A phenylalanine on the helical surface of bacteriohemerythrin from Desulfobacter lies at the center of the site examined here, flanked by leucines and tyrosines and ringed by charged side chains.

Target sequence: MIKRIQWQTKYKIGIKEVDLQHEYFALLINRLGSELFLTNSIHYKHRLMEELSLYASFHFISEENMMMKANFPDYKGHARLHRKLLSRLNDQINYFCSEKVTEESIINFLVSWFFEHTLEHDKAFSLFLNEK

Starting binder sequence: MSAEELVREIRRYLRKMLDASPEERRRYLRKILRIFRRNPEELFDYIYDSDDIDDALRYVLAFANFLAQQNEGDVPSAELIAKIFRDLFVRRR

The two are predicted to dock like this:
Amino acid sequence: MIKRIQWQTKYKIGIKEVDLQHEYFALLINRLGSELFLTNSIHYKHRLMEELSLYASFHFISEENMMMKANFPDYKGHARLHRKLLSRLNDQINYFCSEKVTEESIINFLVSWFFEHTLEHDKAFSLFLNEK
Amino acid sequence: MSAEELVREIRRYLRKMLDASPEERRRYLRKILRIFRRNPEELFDYIYDSDDIDDALRYVLAFANFLAQQNEGDVPSAELIAKIFRDLFVRRR
């Protein structure tokens, strides 16, 4: 069964730029879930994985820049978590491109991976900004 | 050149990318990235410190700034930034 992200207001953490990036990330994951089953082109599938990896890297660096500008106390801890998340994503992308995992498997991984980041790790930053 | 003038030029290139071929998109992206590399502090401050920048524009500029630090402007990067710009600025509801 292919998971999809039904973006809802309750997923917002309260930082406008981060919320916009998260919402667009959800759009990209859902689009990928559709595209992987509509194409027979291995080259196009790999291009979609490159786009996903590039966007994930951008998103994490953008959050880290915002944390630095706000003097968030555990910035280095969050940067370490971002590196672990990115490493796991890139491993799954490599497995998919080496045909070690299926389209369904990587899409279901992406959905779980997305919510692990957005709901579990980013709330501390939002709470810090709201208490200032 | 002011940050507002630089951003106006960047927006002009972004609009040209929407109807361009893949190689033309790559060339426009490289022009955008050159602007960021020549004006890193002005554009960084505009993105992260300006109060009156549109949120969608801030997003696209932040992504372009990231790309300027990561690569020389390849076809996949050009395709992605064009998709983001179209989705955030051209889409109607």

The starting design, a 93-residue minibinder, lays its fourth helix across this residue, target Phe58, with the third and fifth helices contacting either side. All structures and outcomes come from computational prediction rather than measurement, and real binding may differ. Each variant carries a substitution in the binder and is compared with the incumbent, the best design up to that point.

F66V replaces a fourth-helix phenylalanine that rests against target Leu54, Ser57, Phe58 and Ile61. Predicted affinity falls sharply. The variant cannot be placed reliably, perhaps because valine lacks the broad ring that spans this patch.

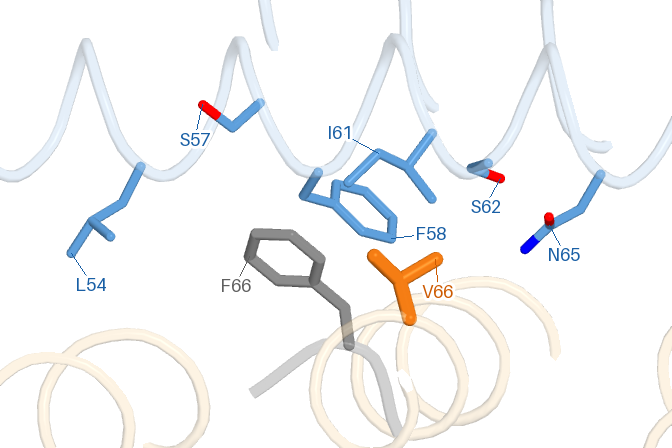
F66V with target Leu54, Ser57, Phe58 and Ile61; in the close-ups, the old side chain is gray, the new one orange and target residues blue. Dashes in these pictures mark polar contacts in a single prediction; the text counts only contacts that most of the models share.

One helical turn away, F63V shortens a side chain that contacts target Leu54 and Phe58. The calculation strongly disfavors it. No dependable pose emerges, and the lost nonpolar surface is a plausible cause.

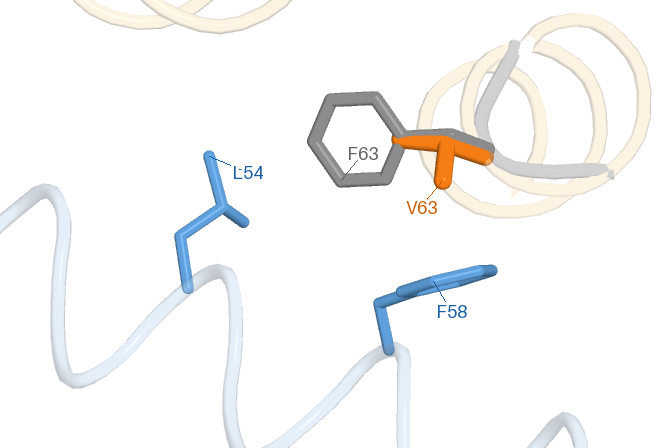
F63V, laid onto the earlier pose, with target Leu54 and Phe58.

L80K puts lysine in the fifth helix, where leucine sits against target Glu51 and Leu54. The variant is predicted to bind much worse. Its placement is uncertain; although lysine could pair with the glutamate, a charge probably suits the leucine contact poorly.

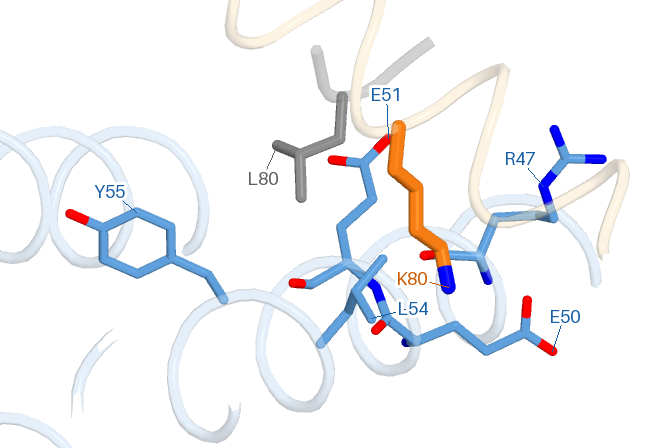
L80K, laid onto the earlier pose, near target Glu51, Leu54 and Tyr55.

F66I substitutes isoleucine for the ring over target Leu54, Ser57, Phe58 and Ile61. The result is a large predicted loss. Again the complex is poorly defined, suggesting that a side chain somewhat larger than valine still covers too little.

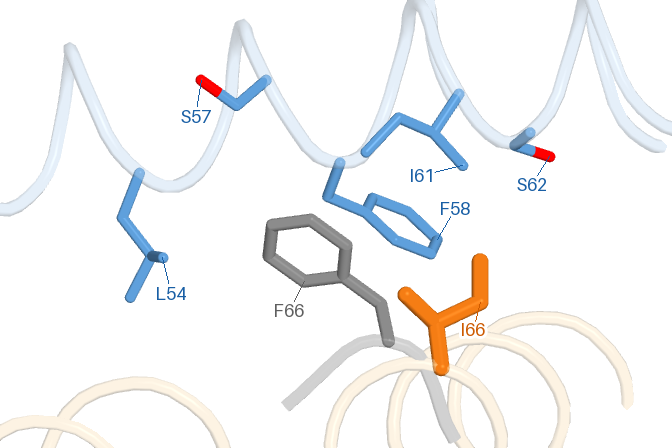
F66I with target Leu54, Ser57, Phe58 and Ile61.

L80R introduces arginine in place of the leucine beside target Glu51 and Leu54. It is predicted to be very harmful. As with lysine, no convincing arrangement is found, consistent with a position too enclosed for a long, charged side chain.

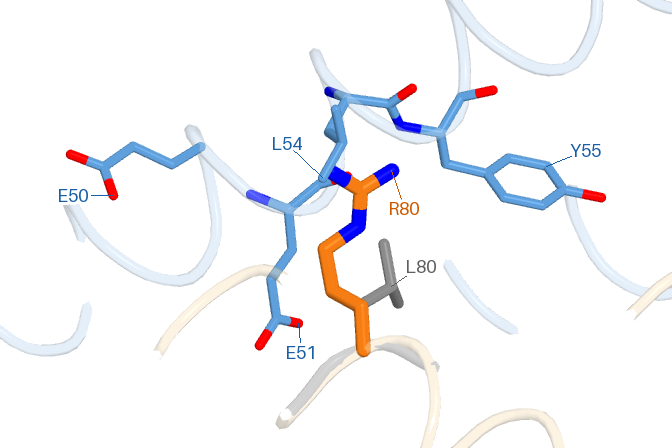
L80R, laid onto the earlier pose, near target Glu51, Leu54 and Tyr55.

I84F exchanges a fifth-helix isoleucine, nestled against target Tyr24 and Tyr55, for phenylalanine. Predicted affinity falls. The pose becomes unreliable, possibly because the space by the tyrosines fits a compact branched residue better than another ring.

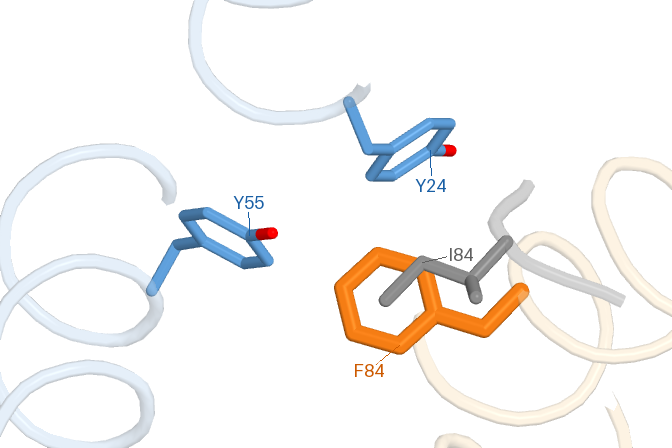
I84F with target Tyr24 and Tyr55.

V75I enlarges a fifth-helix valine that only grazes target Arg47. The substitution is predicted to be harmless but brings no gain. Isoleucine makes no persistent target contact, so the position appears peripheral.

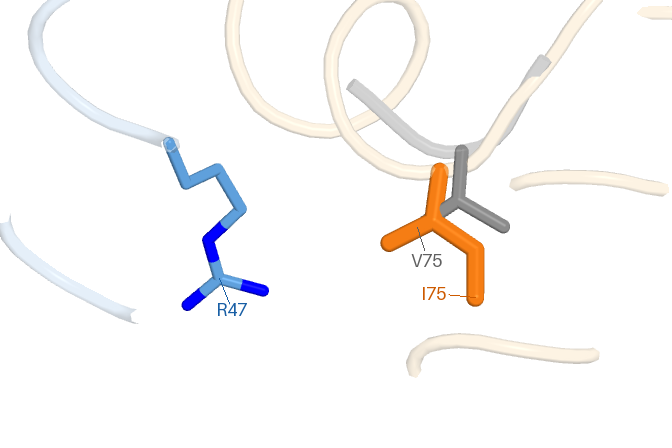
V75I near target Arg47.

I84K brings lysine to the isoleucine's place against target Tyr24 and Tyr55. The calculation disfavors it heavily. The variant has no well-defined pose, and a flexible, charged chain probably cannot reproduce the snug nonpolar fit.

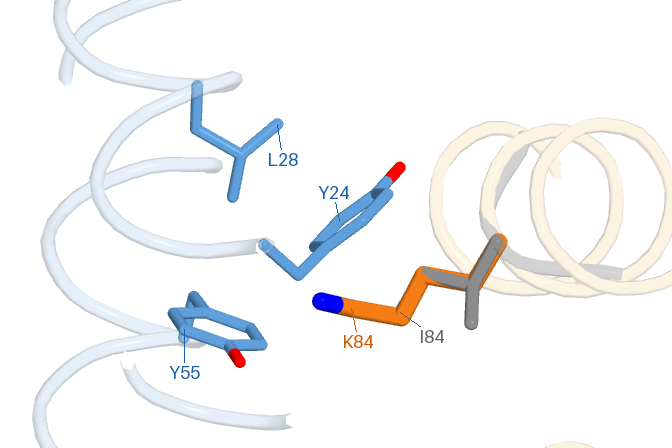
I84K, laid onto the earlier pose, with target Tyr24, Leu28 and Tyr55.

E72R reverses the charge of a loop residue that has no lasting contact with the target. The variant is predicted to bind better and becomes the incumbent, so later variants carry Arg72. The arginine brushes target Leu54, and binder Leu88 now meets target Tyr24. So light a touch explains little; a positive charge may simply suit the neighborhood of target Glu50 and Glu51 better than a negative one.

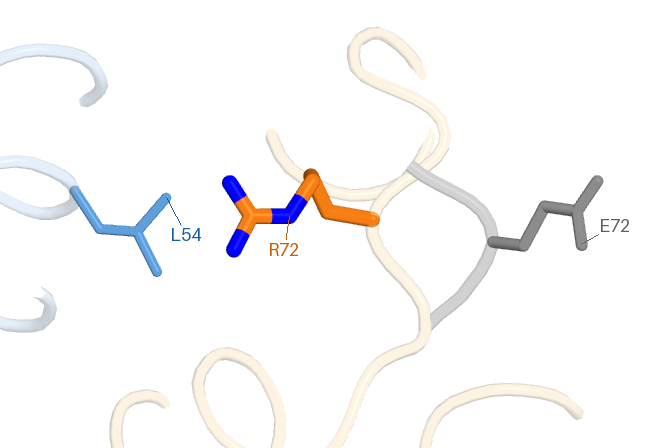
E72R near target Leu54, with the old binder laid onto the new pose.

F63Y adds a hydroxyl to the ring that lies against target Leu54 and Phe58. A large predicted loss follows. The binder cannot be positioned with confidence, perhaps because the hydroxyl is crowded or buried without a partner. Together with F63V, this suggests that both size and nonpolar character matter here.

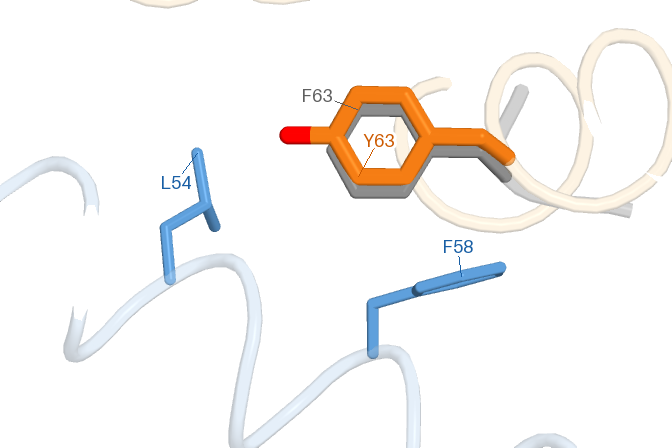
F63Y with target Leu54 and Phe58.

P76A replaces a proline near the start of the fifth helix, in light contact with target Glu50. It is predicted to be harmful. Alanine skims target Arg47 and Glu50, so the contacts do not explain the loss; proline may help set the local backbone shape.

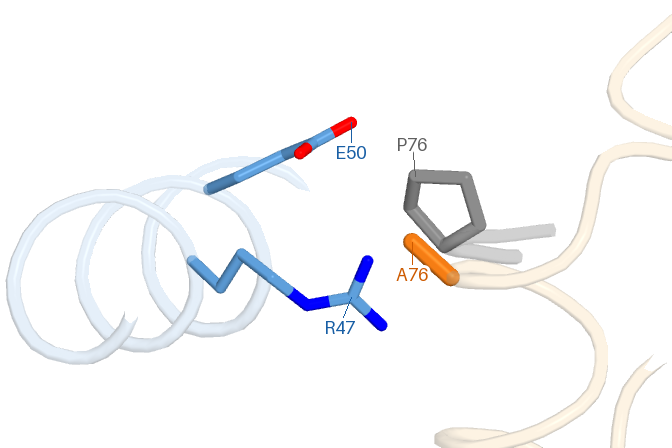
P76A with target Arg47 and Glu50.

F66L places leucine where phenylalanine covers target Leu54, Ser57, Phe58 and Ile61. Predicted affinity drops steeply. No reliable complex is obtained, and the similar results for valine, isoleucine and leucine point to a need for the ring's size and flat shape.

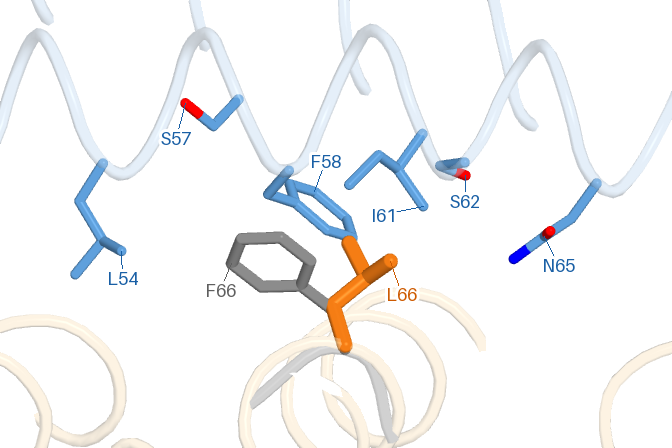
F66L, laid onto the earlier pose, with target Leu54, Ser57, Phe58 and Ile61.

V75M substitutes a longer, flexible side chain for the valine at the edge of target Arg47. Predicted affinity is essentially unchanged, and the incumbent stays. Methionine, like isoleucine, finds no consistent partner on the target, which probably accounts for the indifference.

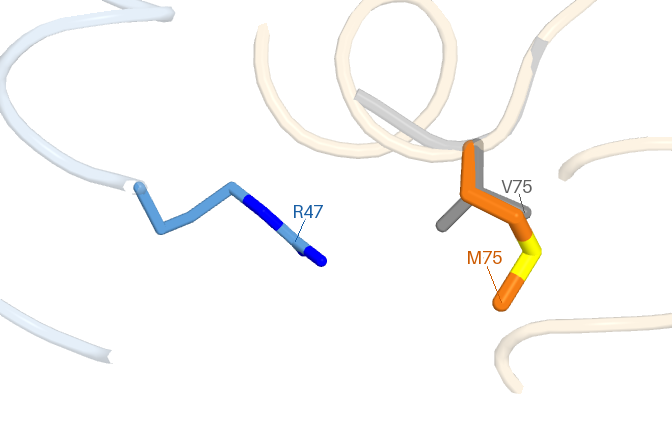
V75M near target Arg47.

F44L removes a third-helix ring that leans on target Lys69. The variant is predicted to bind far worse. Its pose is uncertain. The ring may interact with the lysine's chain or charge, or may brace the binder's own helices; the contacts cannot distinguish these possibilities.

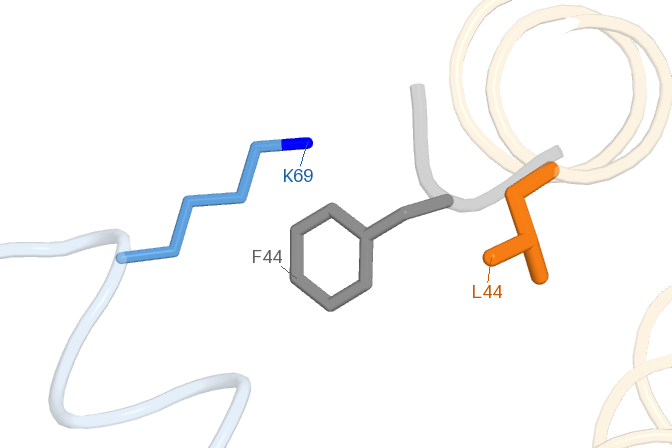
F44L with target Lys69.

S77I replaces a small fifth-helix serine that just reaches target Leu54. The calculation strongly disfavors the change. No trustworthy pose results, possibly because the bulky isoleucine crowds the interface or disturbs the start of the helix.

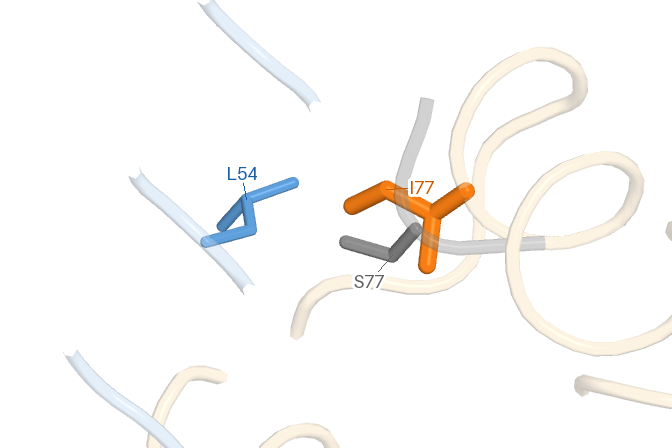
S77I with target Leu54.

Y59L replaces a fourth-helix tyrosine that contacts target Leu20, Gln21, Tyr24, Tyr55 and Phe58 and hydrogen-bonds to Tyr55. The result is a large predicted gain, and the substitution is retained. Leucine keeps target Leu20, Gln21 and Phe58 but gives up both tyrosines and the hydrogen bond. Binder Leu80 also loses a contact with target Tyr55, and binder Leu88 one with target Tyr24. Lost contacts do not explain a gain, but the smaller side chain may seat more easily and avoid burying a hydroxyl.

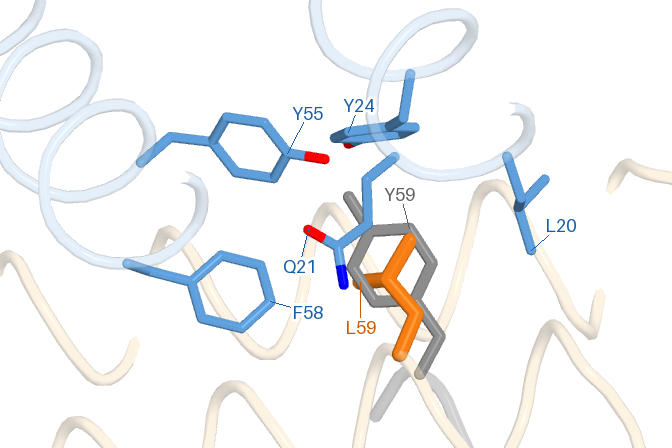
Y59L with target Leu20, Gln21, Tyr24, Tyr55 and Phe58.

The best design overall combines E72R and Y59L. It is predicted to bind much better than the starting design, and its interface is modelled with confidence.

Final binder sequence: MSAEELVREIRRYLRKMLDASPEERRRYLRKILRIFRRNPEELFDYIYDSDDIDDALRLVLAFANFLAQQNRGDVPSAELIAKIFRDLFVRRR

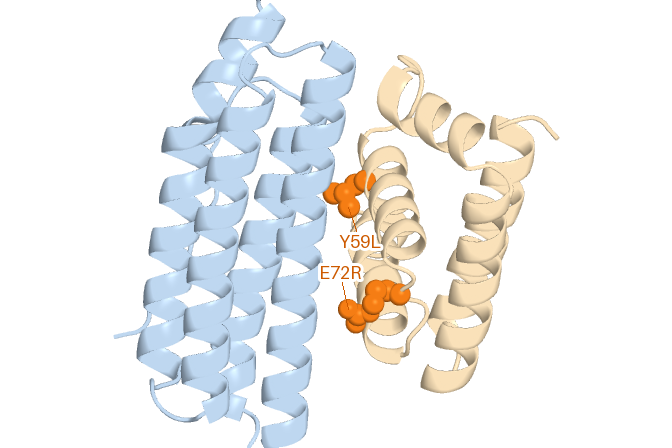
The final complex, with the target pale blue, the binder pale orange and side chains that differ from the start as orange spheres.

The predictions favor a closely fitted nonpolar center over target Phe58 and Leu54. Binder positions 63 and 66 call for phenylalanine, while the neighboring position 59 does better with leucine than tyrosine. Binder Leu80 on target Glu51 and Leu54, and binder Ile84 on target Tyr24 and Tyr55, extend this surface with aliphatic side chains. Binder Phe44, Pro76 and Ser77 are also best kept, whereas position 75 tolerates isoleucine or methionine without benefit.

Charge is favored around the rim. In the final model, binder Arg72 forms a salt bridge with target Glu50, although binder Asp74 remains near that same negative charge. Binder Asp49, Arg58, Lys83 and Asp87 pair with target Lys69, Glu17, Glu51 and Arg31, respectively, but these pairs are not tested individually. The calculations argue against aliphatic replacements for the binder's phenylalanines at 44, 63 and 66, a hydroxyl at 63, added bulk at 77 or 84, and positive charge at 80 or 84.